The surface that the binder covered on the bacterial plasmid maintenance system killer protein was made up of the target's N-terminal segment, the end of one helix with the loop that follows it, and one face of a later helix. It offered a mixture of nonpolar side chains, exposed backbone and acidic groups. The binder was a nanobody, and both chains are numbered sequentially here, without an antibody numbering scheme. All structures came from a model, and all effects on binding were computed from them, not measured.

Target sequence: MIKNFKDKETERLFKTGISKKLPSHIIKTAIRKLDMLDAAYEIKDLEIPPGNRLERLKGNLKEYYSIRINDQYRIIFKFEQGNAYDVQIIDYHK

Starting nanobody: EVQLVESGGGLVQAGGSLRLSCVASGIDLGTTSMAWYRQPPGNERDWVATIAFISTYYADSVKGRFTVSRDNAKNTLYLQMNSLEPEDTATYYCWDIINRIWGQGTLVTVSS

A model of the two together, with the target as the first chain:
Amino acid sequence: MIKNFKDKETERLFKTGISKKLPSHIIKTAIRKLDMLDAAYEIKDLEIPPGNRLERLKGNLKEYYSIRINDQYRIIFKFEQGNAYDVQIIDYHK
Amino acid sequence: EVQLVESGGGLVQAGGSLRLSCVASGIDLGTTSMAWYRQPPGNERDWVATIAFISTYYADSVKGRFTVSRDNAKNTLYLQMNSLEPEDTATYYCWDIINRIWGQGTLVTVSS
Repeated sequence: MIKNFKDKETERLFKTGISKKLPSHIIKTAIRKLDMLDAAYEIKDLEIPPGNRLERLKGNLKEYYSIRINDQYRIIFKFEQGNAYDVQIIDYHK
Repeated sequence: EVQLVESGGGLVQAGGSLRLSCVASGIDLGTTSMAWYRQPPGNERDWVATIAFISTYYADSVKGRFTVSRDNAKNTLYLQMNSLEPEDTATYYCWDIINRIWGQGTLVTVSS
């Protein structure tokens, strides 16, 4: 279950299905991935589908996981005991 | 061919209650996120409530008075509206958030 968000645009998108700042071509995928995160019971549930590219981040973000929206955007979050925290869609040029 | 059909709207006195229904065909409601929106006369559509997999969310203006729910066996989304106010007068729409499909709407008129 998603317990909180790091930014208001991610929160608005998940709660209302509308975003004014995010690119229109990622909206459907972003919502679908947020729904998967909300439904996850444990972190390994997010390994499926493999296109999620589930990974644990490094350095200053080592407490965070990410799942892929596309080549440019990811959802980052903390995950503990079936709950997701500090959920944020980020522009992640890699 | 996904279709969403709202019903249950009508005229009600302030302080009254209504329950709206949204019957889906062509999709399984248990596999998508659904929302209620409303369009007051002469205004844009405003978000009312969302039901995701396990979570529900409400606009501040309706919190505590409205309840969103679904019955997967009937493939139907509900909006229970209590303590209605004249400001709740609007056409109410259900919306499949994932597939981006709107219903045709049902009119609710709350008289003082």

In the starting complex, S33 of the nanobody's CDR1 hydrogen-bonded to target D35. CDR2 reached target M1, F14, K15, D38 and A39, while CDR3 lay against target G17, I18 and I31. The framework residues Y37 and W47 bonded to the target backbone at T16 and K15, respectively. This design was the first running best, and each variant was built on the running best and compared with it.

The first variant, Y57W, enlarged a CDR2 ring that rested on target F14 and K15. Predicted binding was stronger, and the variant became the running best. The tryptophan kept both partners and extended to target I2, K3 and F5, suggesting that the broader indole bridged the helix and the N-terminal segment. Elsewhere in the binder, A52 met target F14 and the backbone of F53 and I54 bonded to target D38, while W95 left target G17 and I18.

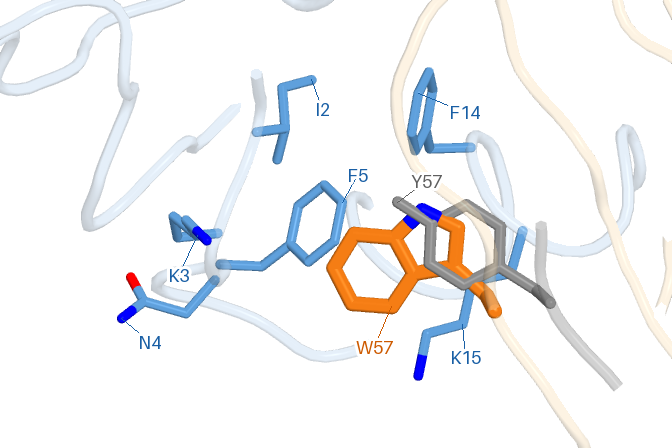
Y57W beside target I2, K3, N4, F5, F14 and K15, with the old side chain in gray, the new one in orange and target residues in blue. Each close-up shows one of several predicted models, with close polar atoms joined by dashes; a bond that most other predictions lack is treated as absent in the text.

F53L replaced a CDR2 phenylalanine that lay against target D35 and A39 and bonded through its backbone to target D38. Predicted affinity rose, and the mutation was carried forward. Leucine made the same contacts, so these did not explain the gain, although a smaller, more flexible side chain may have fitted the helix face more easily.

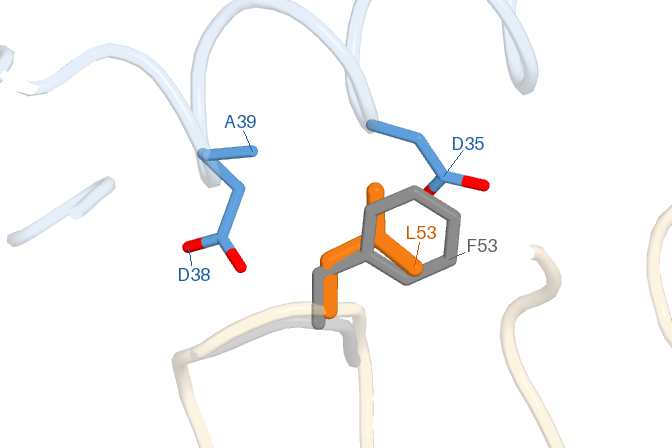
F53L with target D35, D38 and A39.

At the neighboring position, I54W changed an isoleucine that touched target M1 and D38 and made a backbone hydrogen bond to the latter. The mutation was predicted to be harmful and was dropped. Tryptophan preserved these interactions and added target A39. Its bulk may have been awkward here, but no lost contact accounted for the result.

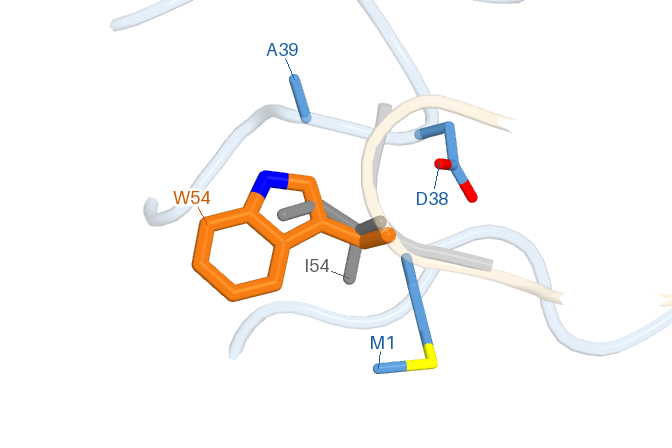
I54W with target M1, D38 and A39.

A52K+R100F altered a CDR2 alanine in contact with target F14 and a CDR3 arginine bonded to the backbone of target G17. Predicted binding was about the same, and the running best stood. K52 stayed against target F14, bonded to its backbone and formed a salt bridge with target D35. However, F100 only grazed target I27, K28 and I31, and binder L53 lost its hold on target D35, D38 and A39. Gains and losses may have cancelled.

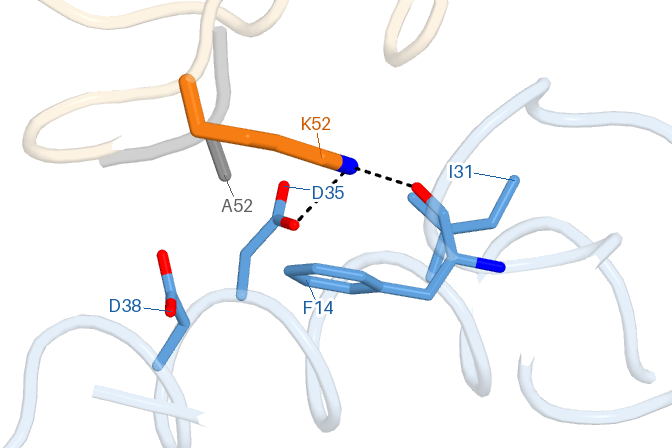
A52K among target F14, I31, D35 and D38.

S33N+S55R exchanged two serines that faced acidic groups. S33 bonded to target D35, while S55 in CDR2 touched target M1 and held target D38 through both side chain and backbone. The predicted effect was negative, and neither mutation was kept. N33 still bonded to D35, and R55 remained on M1 while making a salt bridge with D38 and a bond to the backbone of target I2. Yet binder W47 and L53 lost their hydrogen bonds to target K15 and D38, and binder A52 left target F14. One or both larger side chains may have disturbed their neighbors.

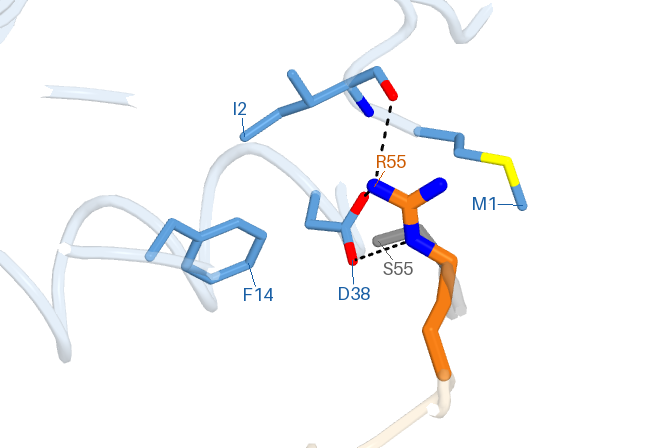
S55R with target M1, I2, F14 and D38.

I98L+R100K lay entirely in CDR3, where I98 rested on target K28, I31 and R32, and R100 bonded to the backbone of target G17. By the model, this variant was more likely to bind, and it became the running best. Both new residues kept the old partners. Around them, binder W95 bonded to the backbone of target T16, binder I97 met the same residue, and binder W57 renewed its contact with target K3, while the framework hydrogen bonds from Y37 and W47 disappeared. The loop may have settled more favorably, but neither mutation could be credited alone.

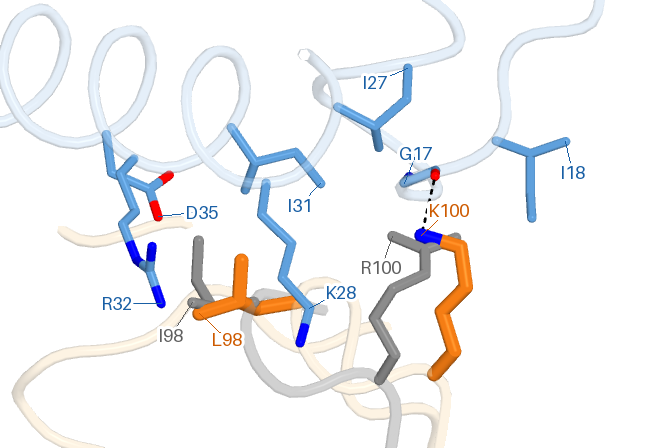
I98L+R100K with target G17, I18, I27, K28, I31, R32 and D35.

S33V put a branched, nonpolar side chain in place of the serine that bonded to target D35. Predicted affinity fell sharply, and the serine was retained. Valine touched D35 but could not hydrogen-bond to it. The framework bonds returned, but the backbone bond of binder L53 moved from target D38 to D35, and contacts with target M1 and K3 were lost. Covering a carboxylate while removing its polar partner was a likely cost.

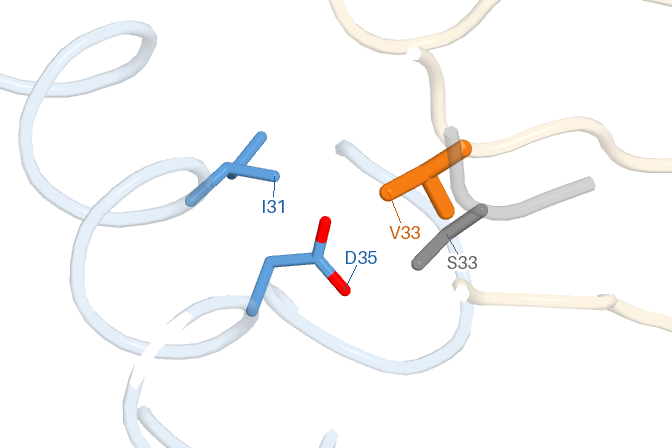
S33V next to target I31 and D35.

S55G removed the side chain that touched target M1 and bonded to target D38. Predicted binding was weaker, so the running best was unchanged. Only the backbone bond to D38 survived. The serine hydroxyl therefore appeared useful, and glycine may also have loosened the loop.

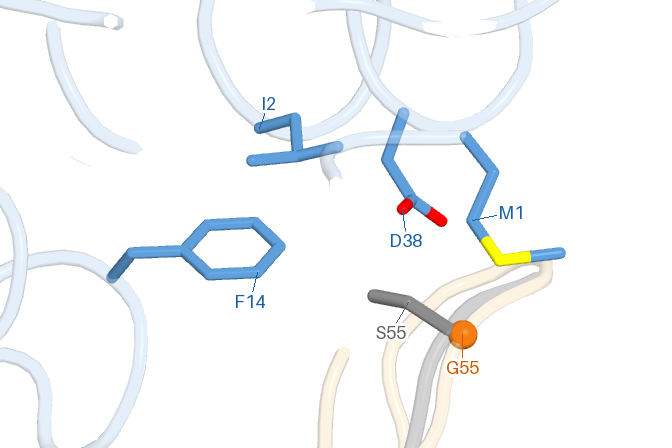
S55G with target M1, I2, F14 and D38.

W57F placed a smaller ring where tryptophan spanned target I2, K3, F5, F14 and K15. The model rated this variant less likely to bind, and it was set aside. Phenylalanine kept F5, F14 and K15 but did not reach I2 or K3, while binder S55 traded its contact with target M1 for a bond to the backbone of I2. Together with the earlier tyrosine comparison, this suggested that the reach of the indole mattered beyond its being aromatic.

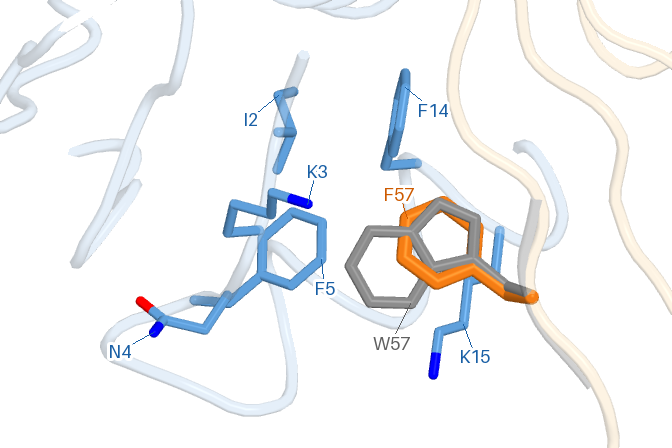
W57F beside target I2, K3, N4, F5, F14 and K15.

T50D+I54N changed two CDR2 residues: T50, which lay on target K15 and bonded to its backbone, and I54, which sat against target M1 and D38. The pair was predicted to be very harmful and was discarded. The model could not place the nanobody reliably, so no new contacts could be read. Aspartate would be a poor substitute for a hydroxyl donating to a backbone carbonyl, but the loss of nonpolar surface at position 54 could also have contributed.

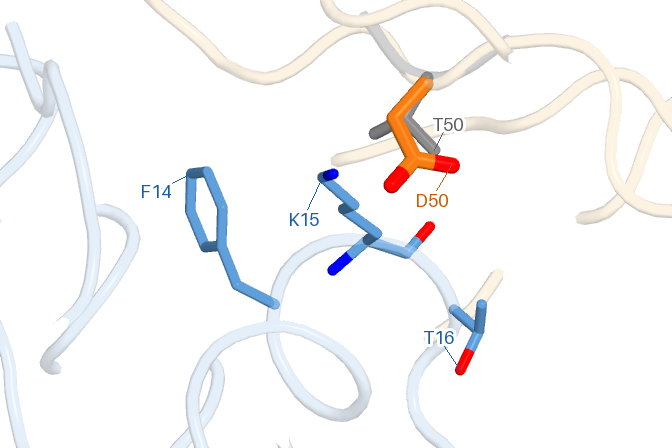
T50D, laid onto the earlier design's pose, with target F14, K15 and T16.

S33R introduced a long, positive side chain where serine bonded to target D35. The predicted effect was strongly negative, and the mutation was not kept. Arginine formed a salt bridge with D35, touched target F14 and I31, and bonded to the F14 backbone, but the whole nanobody shifted. Although binder Y37 and I54 gained contacts, binder A52 left target F14 and binder L53 parted from target D35 and D38. The site probably had too little room for arginine, despite the complementary charge.

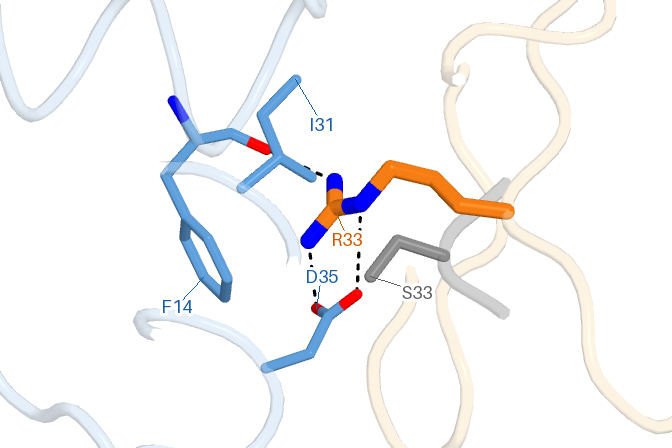
S33R among target F14, I31 and D35.

S33T added a methyl group to the same serine, keeping a hydroxyl opposite target D35. Predicted affinity fell, and the running best stood. The hydrogen bond persisted, and binder I97 gained a contact with target G17, so the contacts offered no clear cause. As with valine, branching close to the backbone may have crowded a tight site.

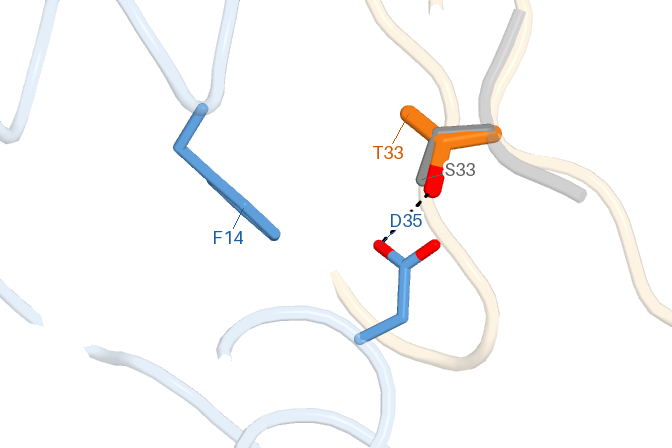
S33T next to target F14 and D35.

I97Y+L98S replaced adjacent aliphatic residues of CDR3, the first touching target T16 and I31 and the second target K28, I31 and R32. Predicted binding was much weaker, and the variant was dropped. No dependable arrangement of the complex emerged. Tyrosine may have been too bulky, or serine too small and polar to cover I31 and the hydrocarbon stems of the basic residues beside it.

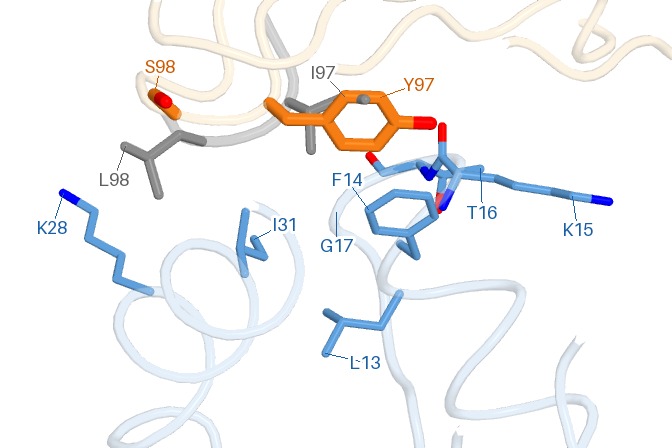
I97Y+L98S, laid onto the earlier design's pose, with target L13 to G17, K28 and I31.

A35G+I97L combined a mutation at binder A35 in CDR1, which only brushed target K15, with one at the isoleucine lying between target T16 and I31. The combination was predicted to be harmful and was not carried forward. G35 had no consistent partner, and L97 touched target T16 and G17 but no longer I31. That loss may have mattered, although glycine could also have weakened the nanobody's own packing.

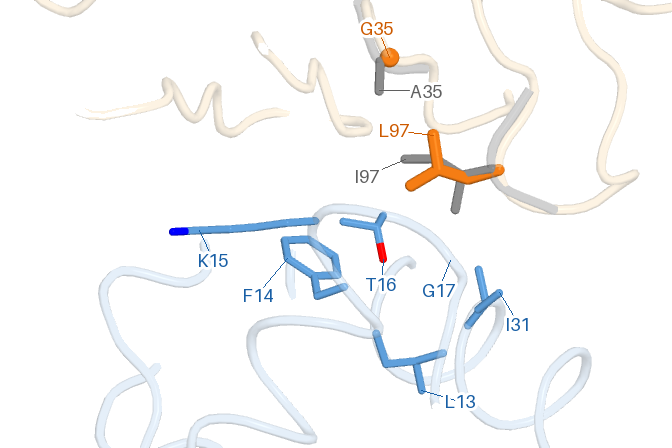
A35G+I97L with target L13 to G17 and I31.

I54V shortened the side chain that lay against target M1 and D38. The mutation was predicted to be harmless but brought no clear benefit, so isoleucine stayed. Valine reproduced both contacts and the backbone bond to D38, which suggested that the extra carbon of isoleucine contributed little.

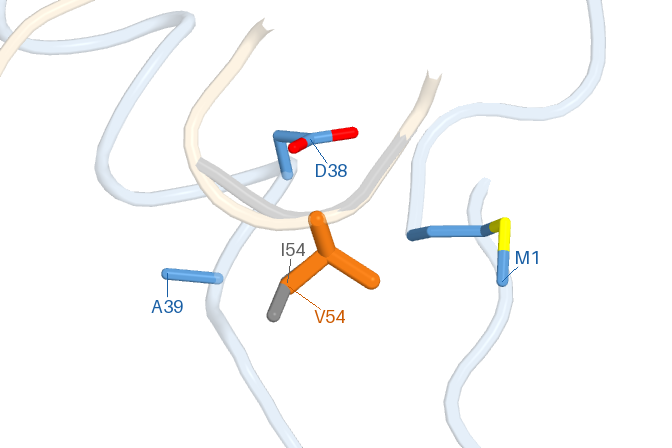
I54V with target M1, D38 and A39.

T50V+L98G removed both the hydroxyl that bonded to the backbone of target K15 and the side chain that covered target K28, I31 and R32. By the model, the variant was far less likely to bind, and it was rejected. Its position on the target was too uncertain to assign contacts. Either loss could have been responsible, since each plausibly removed an anchor from a different loop.

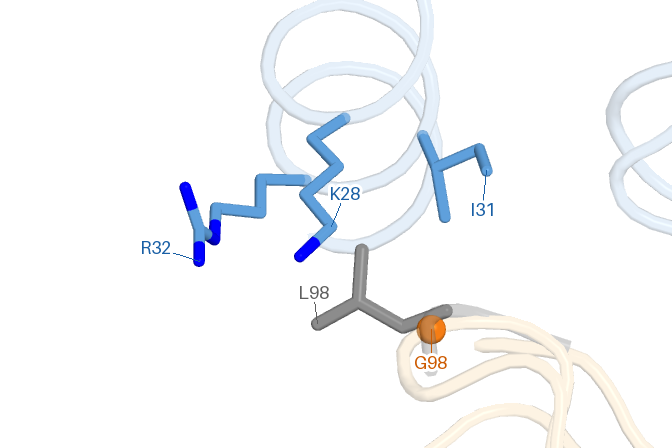
L98G, laid onto the earlier design's pose, with target K28, I31 and R32.

S33L+I54K replaced the serine bonded to target D35 and the isoleucine resting on target M1 and D38. Predicted affinity fell steeply, and neither mutation was retained. L33 pressed against target F14 and D35 without a hydrogen bond. K54 kept the old contacts, reached target A39 and Y41, and bonded to the A39 backbone. The single mutations at position 33 made leucine a plausible cause, although a cost from lysine could not be excluded.

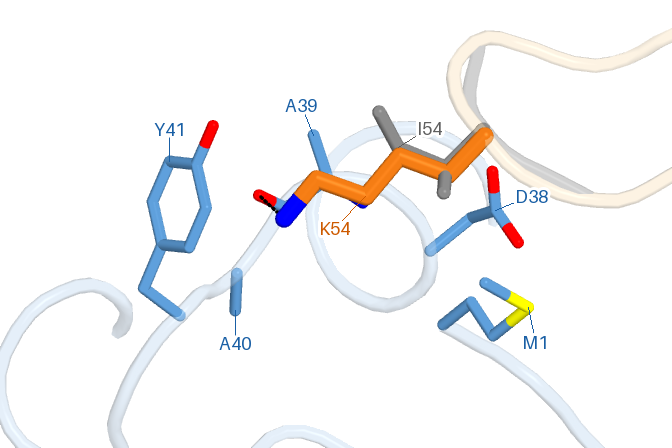
I54K with target M1, D38, A39, A40 and Y41.

The best design overall carried F53L+Y57W+I98L+R100K. Its predicted binding was far stronger than that of the starting nanobody, and its interface was modelled with confidence.

Final nanobody: EVQLVESGGGLVQAGGSLRLSCVASGIDLGTTSMAWYRQPPGNERDWVATIALISTWYADSVKGRFTVSRDNAKNTLYLQMNSLEPEDTATYYCWDILNKIWGQGTLVTVSS

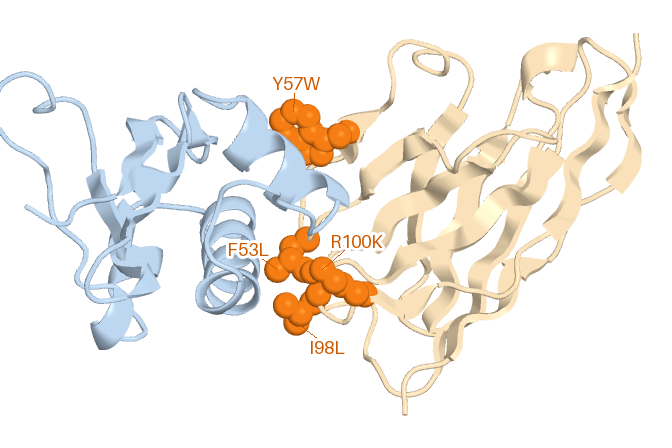
The whole final complex, with the target in pale blue, the binder in pale orange and the side chains that differ from the start as orange spheres.

Taken together, the predictions favored a binder that combined broad nonpolar packing with small hydrogen-bonding partners for the target's aspartates. CDR2 carried much of the interface. Tryptophan at binder position 57 outperformed both smaller rings, apparently by linking target I2, K3 and F5 with F14 and K15. Leucine was preferred to phenylalanine at binder position 53, and isoleucine or valine served at 54, with the backbone of both positions bonded to target D38. Serine was the favored residue at binder positions 33 and 55, opposite target D35 and D38.

In CDR3, the predictions favored aliphatic I97 and L98 over the patch around target I31, along with K100 at the backbone of target G17. These preferences, like that for binder T50 against the backbone of target K15, rested on paired mutations and were less certain. The changes to avoid, by the model, were larger or nonpolar residues at binder position 33, tryptophan at 54, glycine at 55, a smaller ring at 57, and combinations that removed the hydroxyl at 50 or the nonpolar bulk at 98. No variant that added a salt bridge to target D35 or D38 improved predicted binding, and each lost neighboring contacts that the smaller residues had allowed.